The target was the UPF0311 protein BJ968_000035 from Actinomycetes.

Target sequence: MNLEEAFRLTIDIVPPVEIGDTPLGRRSLIGASGGTIVGERLNGTLNPGGGDWMLSTADGYSRPDVRHTLTTHDGAVVYFHGGGLIEMNEATLAAIGGQRPSDFGDAYIRLSLTLESGDSRYAWVNESLFVAEGRLLAGPRIEYVVHRLA

Starting minibinder: SPGVEAARRDLFRALKDFLLDPESEENVRGYKKAFFDPNVKEGPKKLSEEELAELREIAAKDPWAKYFLNLTLYTIANK

Predicted structure:
Amino acid sequence: MNLEEAFRLTIDIVPPVEIGDTPLGRRSLIGASGGTIVGERLNGTLNPGGGDWMLSTADGYSRPDVRHTLTTHDGAVVYFHGGGLIEMNEATLAAIGGQRPSDFGDAYIRLSLTLESGDSRYAWVNESLFVAEGRLLAGPRIEYVVHRLA
Amino acid sequence: SPGVEAARRDLFRALKDFLLDPESEENVRGYKKAFFDPNVKEGPKKLSEEELAELREIAAKDPWAKYFLNLTLYTIANK
């Protein structure tokens, strides 16, 4: 099994809506004002209405629950749904608080993703599983480098 | 005890300094020391209501600072 870089996803994140402390953990909705997808076989922009219904726990980890749609440069629509793990260490929290960048090695930030499209030009996304690593950028933005499990 | 009071004041000062100037490398170091110091993980790290109110007021003008503060306090079990 190999990892092949498939695309990069950059999300312009907006200040969270904090649901707060629930019996399951601390819940937040992290919305997006936009974003871009750039790759050899997938290029486009994020549509409105997506976000991350993230759950944070006191052990210093958060679990994303990300749902977005994108419109490709040639007019197809792709849905993606991801879950994963974010290490909320000093680098991640300082990046949030100072809106400063982190790097891929500074914290464990990983997603697993599934993609779906009804457009035959993008049928290959239905036939693959994806994993990603992430970092925070100024703006703030989050960048995921998405790999296909080959 | 005096050691516990000093630790609480150091945590408050580190959080306040970082919230006021998160671009300062000194303030980032102070925040890291306060967050990850094993002696800061003990139960007596609860900030006073007055200290929490001051930190929240500083953070209130920036929703990212507010989120940072809430998540940081949750992580160090300041409940």
């Amino acid at each position: 099994m190999n990892l092949e870089e498939a695309f990069r996803l950059t999300i312009d994140i907006v200040p969270p809506v904090e649901i707060g402390d629930t019996p399951l953990g601390r819940r937040s909705l992290i919305g997006a004002s936009g974003g871009t997808i750039v790759g050899e076989r997938l290029n486009g922009t994020l549509n409105p209405g997506g976000g991350d219904w993230m759950l944070s726990t006191a052990d210093g980890y958060s679990r994303p629950d990300v749902r977005h749609t994108l419109t490709t440069h040639d007019g197809a629509v792709v849905y993606f749904h991801g879950g994963g793990l974010i290490e909320m260490n000093e680098a991640t929290l300082a990046a949030i608080g100072g809106q400063r960048p982190s790097d891929f090695g500074d914290a464990y930030i990983r997603l697993s993703l599934t993609l779906e499209s009804g457009d035959s030009r993008y049928a290959w996304v239905n036939e693959s599983l994806f994993v990603a690593e992430g970092r925070l950028l100024a703006g703030p933005r989050i960048e995921y480098v998405v790999h296909r499990l080959a | 005890s005096p050691g516990v009071e000093a630790a609480r004041r150091d945590l408050f000062r580190a959080l306040k300094d970082f919230l006021l100037d998160p671009e300062s490398e000194e303030n980032v170091r102070g925040y890291k020391k306060a967050f990850f110091d094993p002696n800061v993980k003990e139960g007596p790290k609860k900030l006073s209501e007055e200290e929490l109110a001051e930190l929240r007021e500083i953070a209130a003008k920036d929703p990212w600072a507010k989120y940072f503060l809430n998540l940081t306090l949750y992580t160090i079990a300041n409940k």

All structures and binding outcomes described here were computed, and none was measured experimentally.

## Trial 1: A65K

After A65K, the binder was predicted to bind about as before. A65, in binder helix 5, had no steady contact with the target, and the longer lysine only grazed target G97. The added length and charge apparently found little to work with, so the starting design remained the incumbent.

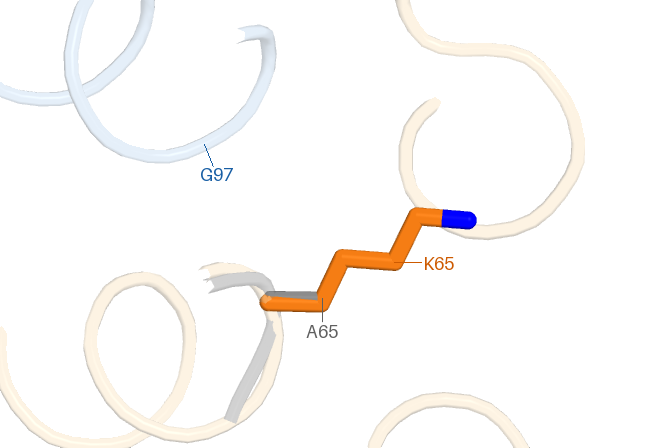
A65K beside target G97, with the old side chain in gray, the new one in orange and the target residue in blue. Here and below, any dashes link polar atoms that lie close in one sampled model; the discussion ignores those that don't recur across predictions.

## Trial 2: F68Y

F68Y yielded a binder expected to grip the target less firmly than the incumbent, and it was dropped. In helix 5, F68 lay against target L93 and G97, whereas tyrosine kept only L93. Binder F18, Y31 and F35 also lost their respective contacts with target A94, E90 and L93. Probably the hydroxyl was hard to accommodate on this nonpolar surface and displaced the neighboring side chains.

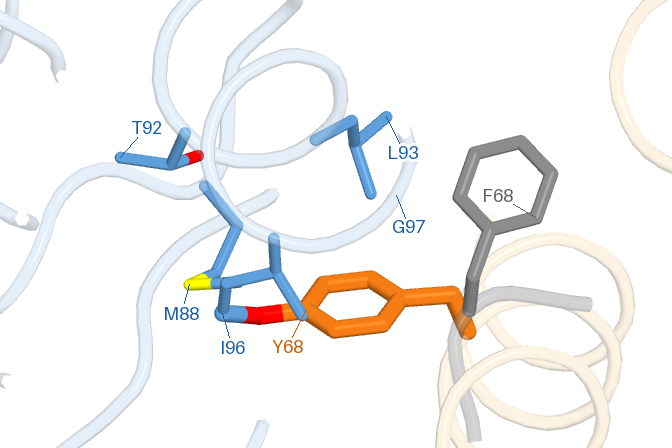
F68Y with target M88, T92, L93, I96 and G97.

## Trial 3: Y31V/L71A

After Y31V/L71A, the computed affinity was lower, and neither mutation was kept. Y31 in helix 2 had rested against target E90, and L71 in helix 5 against target L93. Neither smaller replacement held a steady contact, and binder W64 lost target Q99. Shortening the side chains plausibly left gaps, though the cost could not be assigned to either mutation alone.

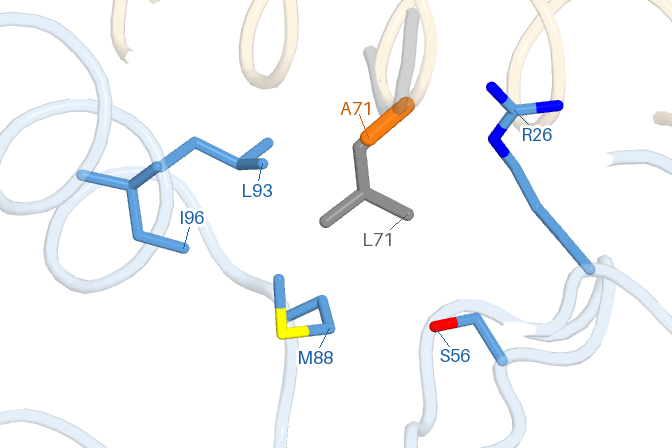
L71A with target R26, S56, M88, L93 and I96.

## Trial 4: Y67V

Given Y67V, binding was expected to be greatly diminished, and the incumbent stood. From helix 5, Y67 had spanned target P16, E18 and I96. The valine variant could not be placed reliably on the target, so there were no new contacts to interpret. A short, β-branched side chain presumably could not cover the same surface, and valine also suits helices relatively poorly.

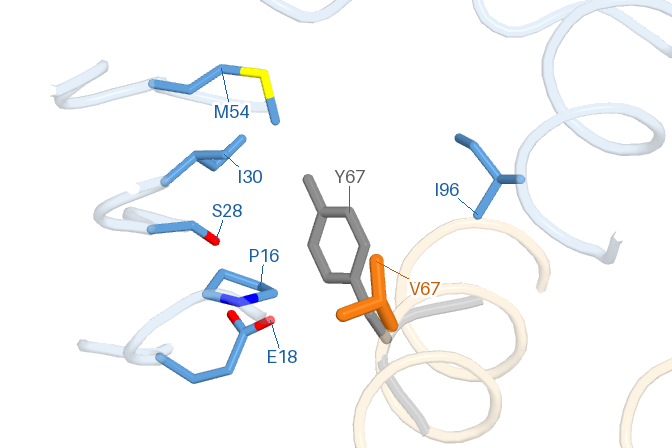
Y67V with target P16, E18, I30, M54 and I96.

## Trial 5: Y31F/K46G

Set against the incumbent, Y31F/K46G was predicted to bind better, and both mutations were carried forward. Where Y31 had touched only target E90, phenylalanine also reached L93 and A94, suggesting that without its hydroxyl the ring settled more fully onto the target helix. Binder position 46, in helix 3, made no steady contact as lysine or glycine. The contacts pointed toward Y31F, but it was never tested alone.

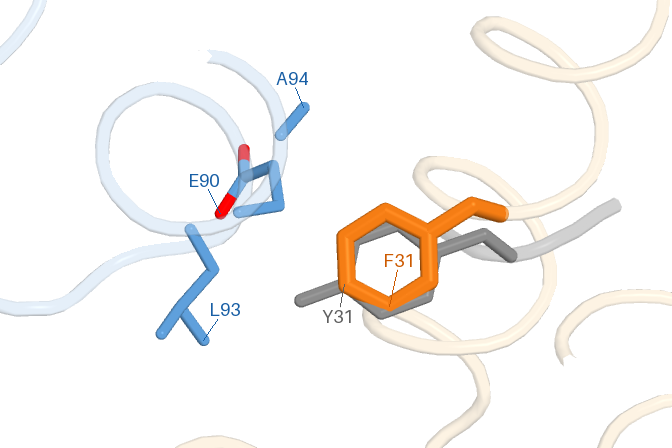
Y31F with target E90, L93 and A94.

## Trial 6: L71E

After L71E, the binder was predicted to bind more tightly, and it became the incumbent. The leucine had been lying against target M88 and L93. Glutamate kept M88, formed a salt bridge with target R26 and hydrogen-bonded to target S56. Nearby, binder Y67 gained target I30, and binder N70 gained target R26. The position evidently bordered a polar patch, where a carboxylate could make bonds unavailable to leucine.

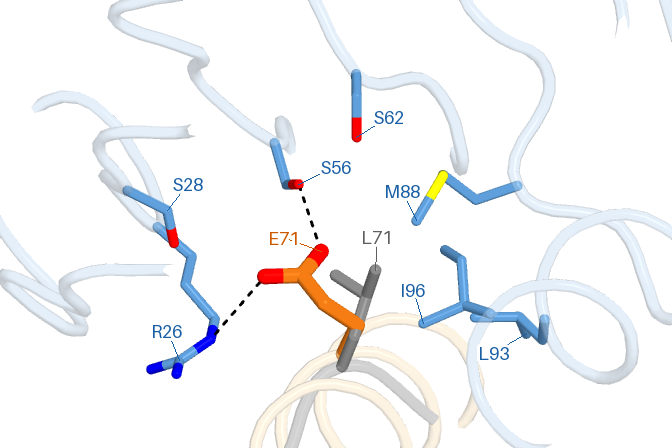
L71E with target R26, S56, M88 and L93.

## Trial 7: Y74W

Y74W yielded a modelled grip about as firm as the incumbent's and was not kept. Y74, farther along helix 5, touched target D21, R26, S56 and T57. Tryptophan traded S56 for G25 and hydrogen-bonded to the T57 backbone, while binder T75 picked up target L93. These additions brought no clear net benefit.

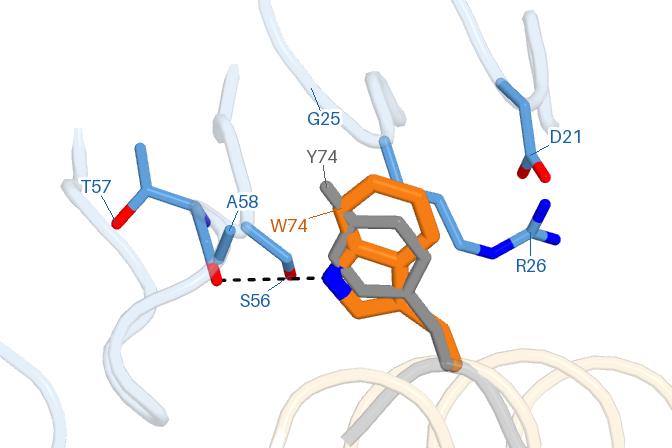
Y74W with target D21, G25, R26, S56 and T57.

## Trial 8: E71K

After E71K, the predicted affinity was much lower, so glutamate stayed. Lysine hydrogen-bonded to target S56 and S62 and touched M88 and L93, as binder T75 now did too for that nonpolar pair. However, the salt bridge to target R26 was gone, and binder Y74 lost target D21. The likeliest explanation was that a positive charge near the arginine replaced attraction with repulsion, which the new contacts could not offset.

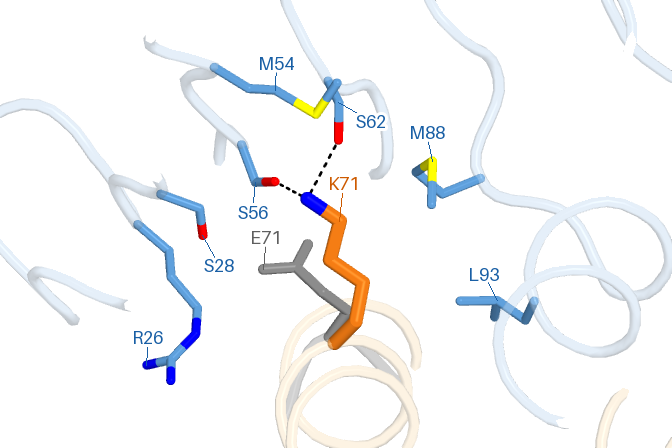
E71K with target R26, S56, S62, M88 and L93.

## Trial 9: F36N

Given F36N, binding was expected to improve, and the mutation joined the incumbent. F36 in helix 2 had leaned on target E90, which asparagine only brushed. A small polar residue may have suited the surroundings of a carboxylate better than a large hydrophobic ring, but the contacts alone did not explain the gain.

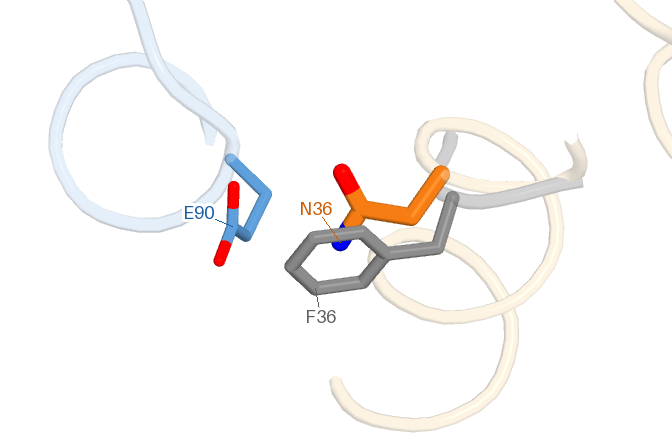
F36N beside target E90.

## Trial 10: F68L

Compared with the incumbent, F68L came out far worse in predicted binding and was discarded. Leucine kept target L93 but exchanged G97 for I96. Binder F31 lost target E90 and binder W64 lost target Q99, although binder V28 gained target R100. Together with F68Y, this suggested that the site favored a flat, wholly nonpolar ring, which can lie close to the backbone at a glycine.

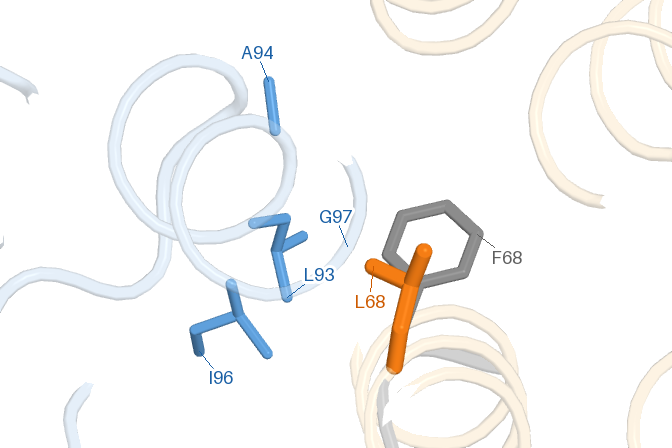
F68L with target L93, A94, I96 and G97.

## Trial 11: Y67F/Y74F

After Y67F/Y74F, the binder was expected to bind much as before, and the incumbent kept both tyrosines. F67 preserved the contacts with target P16, E18, I30 and I96 and added M54. F74 held target R26, S56 and T57 but let go of D21. Neither hydroxyl seemed essential, so the earlier cost of Y67V probably reflected removal of the ring.

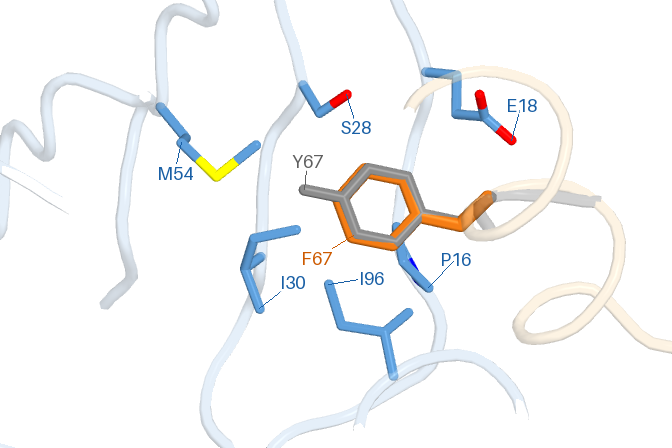
Y67F with target P16, E18, I30, M54 and I96.

## Trial 12: N36S/P63A

N36S/P63A yielded a binder predicted to hold on about as firmly as the incumbent, and the pair was left behind. Serine, like asparagine, only skimmed target E90. P63 in helix 5 had sat against target P15, while alanine made glancing contact with P15, P16 and E18. Both positions appeared tolerant, although opposing effects could have cancelled.

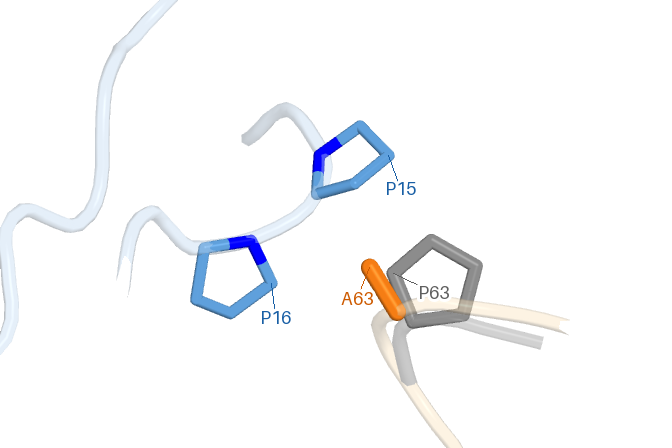
P63A with target P15 and P16.

## Trial 13: Y74W

After Y74W, this time in an incumbent carrying N36, the computed affinity was essentially the same, and tyrosine stayed. Tryptophan retained target D21, R26, S56 and T57, again adding G25 and the hydrogen bond to the T57 backbone. Binder Y67 lost target I30. As before, the larger ring seemed to fit without offering an advantage.

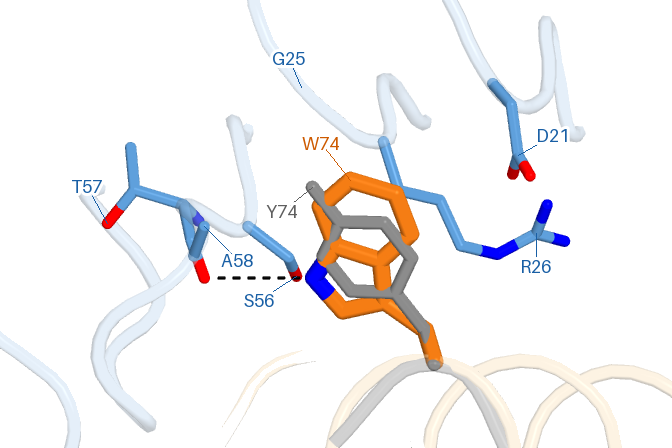
Y74W with target D21, G25, R26, S56 and T57.

## Trial 14: W64T/T72F

Given W64T/T72F, modelled binding was sharply diminished, and the pair was rejected. W64 in helix 5 had nestled among target I13, V14, P15, P16, Q99 and P140, of which threonine kept only Q99. Position 72, in the same helix, touched target L93 both before and after. Elsewhere, binder V28 gained target R100, binder Y74 gained target G25 and A58, and binder F35 lost target N89. Loss of the broad indole surface was the more plausible cause, though the two mutations were not separated.

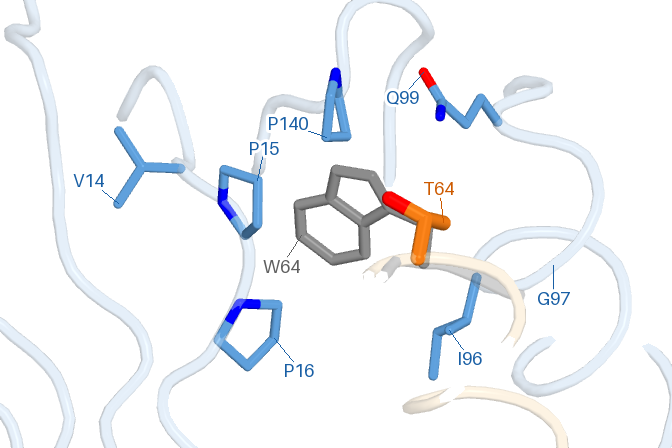
W64T with target V14, P15, P16, Q99 and P140.

## Trial 15: Y74F

Against the incumbent, Y74F was roughly equivalent in predicted binding and was not adopted. Phenylalanine stayed on target R26, S56 and T57, swapping D21 for A58. With tyrosine, tryptophan and phenylalanine all faring alike, this site appeared largely indifferent to which aromatic ring covered it.

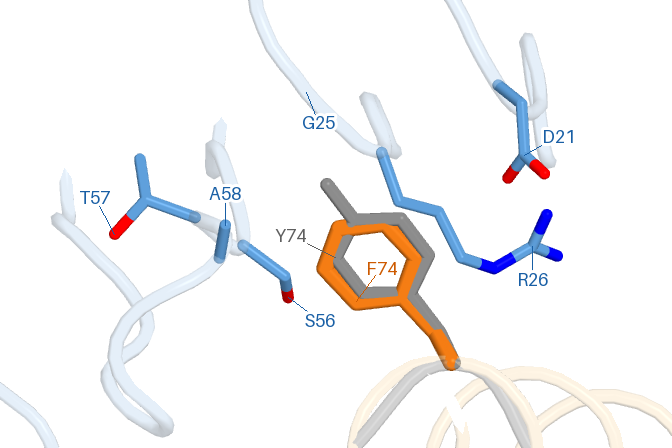
Y74F with target D21, R26, S56, T57 and A58.

## Trial 16: P44L

After P44L, the binder was predicted to bind more tightly, and the mutation was kept. Position 44 lay in helix 3 and had no steady target contact with either side chain, so the contacts offered no explanation. Proline lacks the backbone NH used in helical hydrogen bonds, and leucine may have steadied or adjusted the binder's own fold.

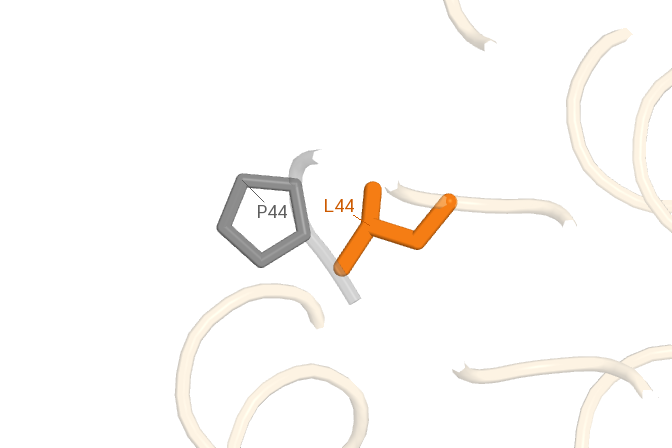
P44L, with the old binder laid onto the new pose and no target residue close enough to draw.

## The final design

The best design carried Y31F/F36N/P44L/K46G/L71E. Its predicted binding was far better than that of the starting design, and its interface was modelled with confidence.

Final sequence: SPGVEAARRDLFRALKDFLLDPESEENVRGFKKAFNDPNVKEGLKGLSEEELAELREIAAKDPWAKYFLNETLYTIANK

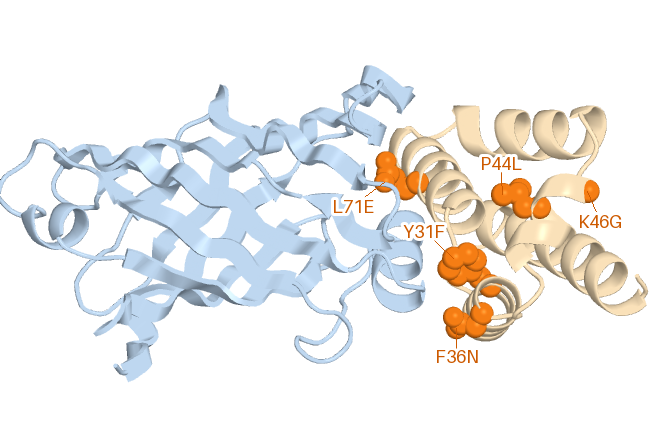
The whole final complex, with the target in pale blue, the binder in pale orange and the side chains that differ from the start as orange spheres.

## What this target wants from a binder

The predictions favored an aromatic face on binder helix 5: tryptophan at 64 against the target's I13 to P16 stretch, tyrosine or phenylalanine at 67 across target P16, E18, I30 and I96, and phenylalanine at 68 over target L93 and G97. Beside these, they favored glutamate at 71, paired with target R26 and S56. Any of the aromatics tried served at 74.

Binder F18, F31 and F35 provided further nonpolar cover for the target helix around L93 and A94. Binder E25 formed a salt bridge with target R100, and binder N70 a hydrogen bond with target E18, in both the starting and final models, though neither position was mutated. The predictions also preferred a small polar residue at binder position 36, and leucine over proline at 44, away from the interface.

They argued against a positive charge at binder position 71, a hydroxyl or an aliphatic replacement at 68, and a small side chain at 67 or, probably, 64. Shrinking 31 and 71 together was also disfavored. Extra contacts alone were no guarantee of better predicted binding, which seemed to depend more on matching the shape and charge of each site.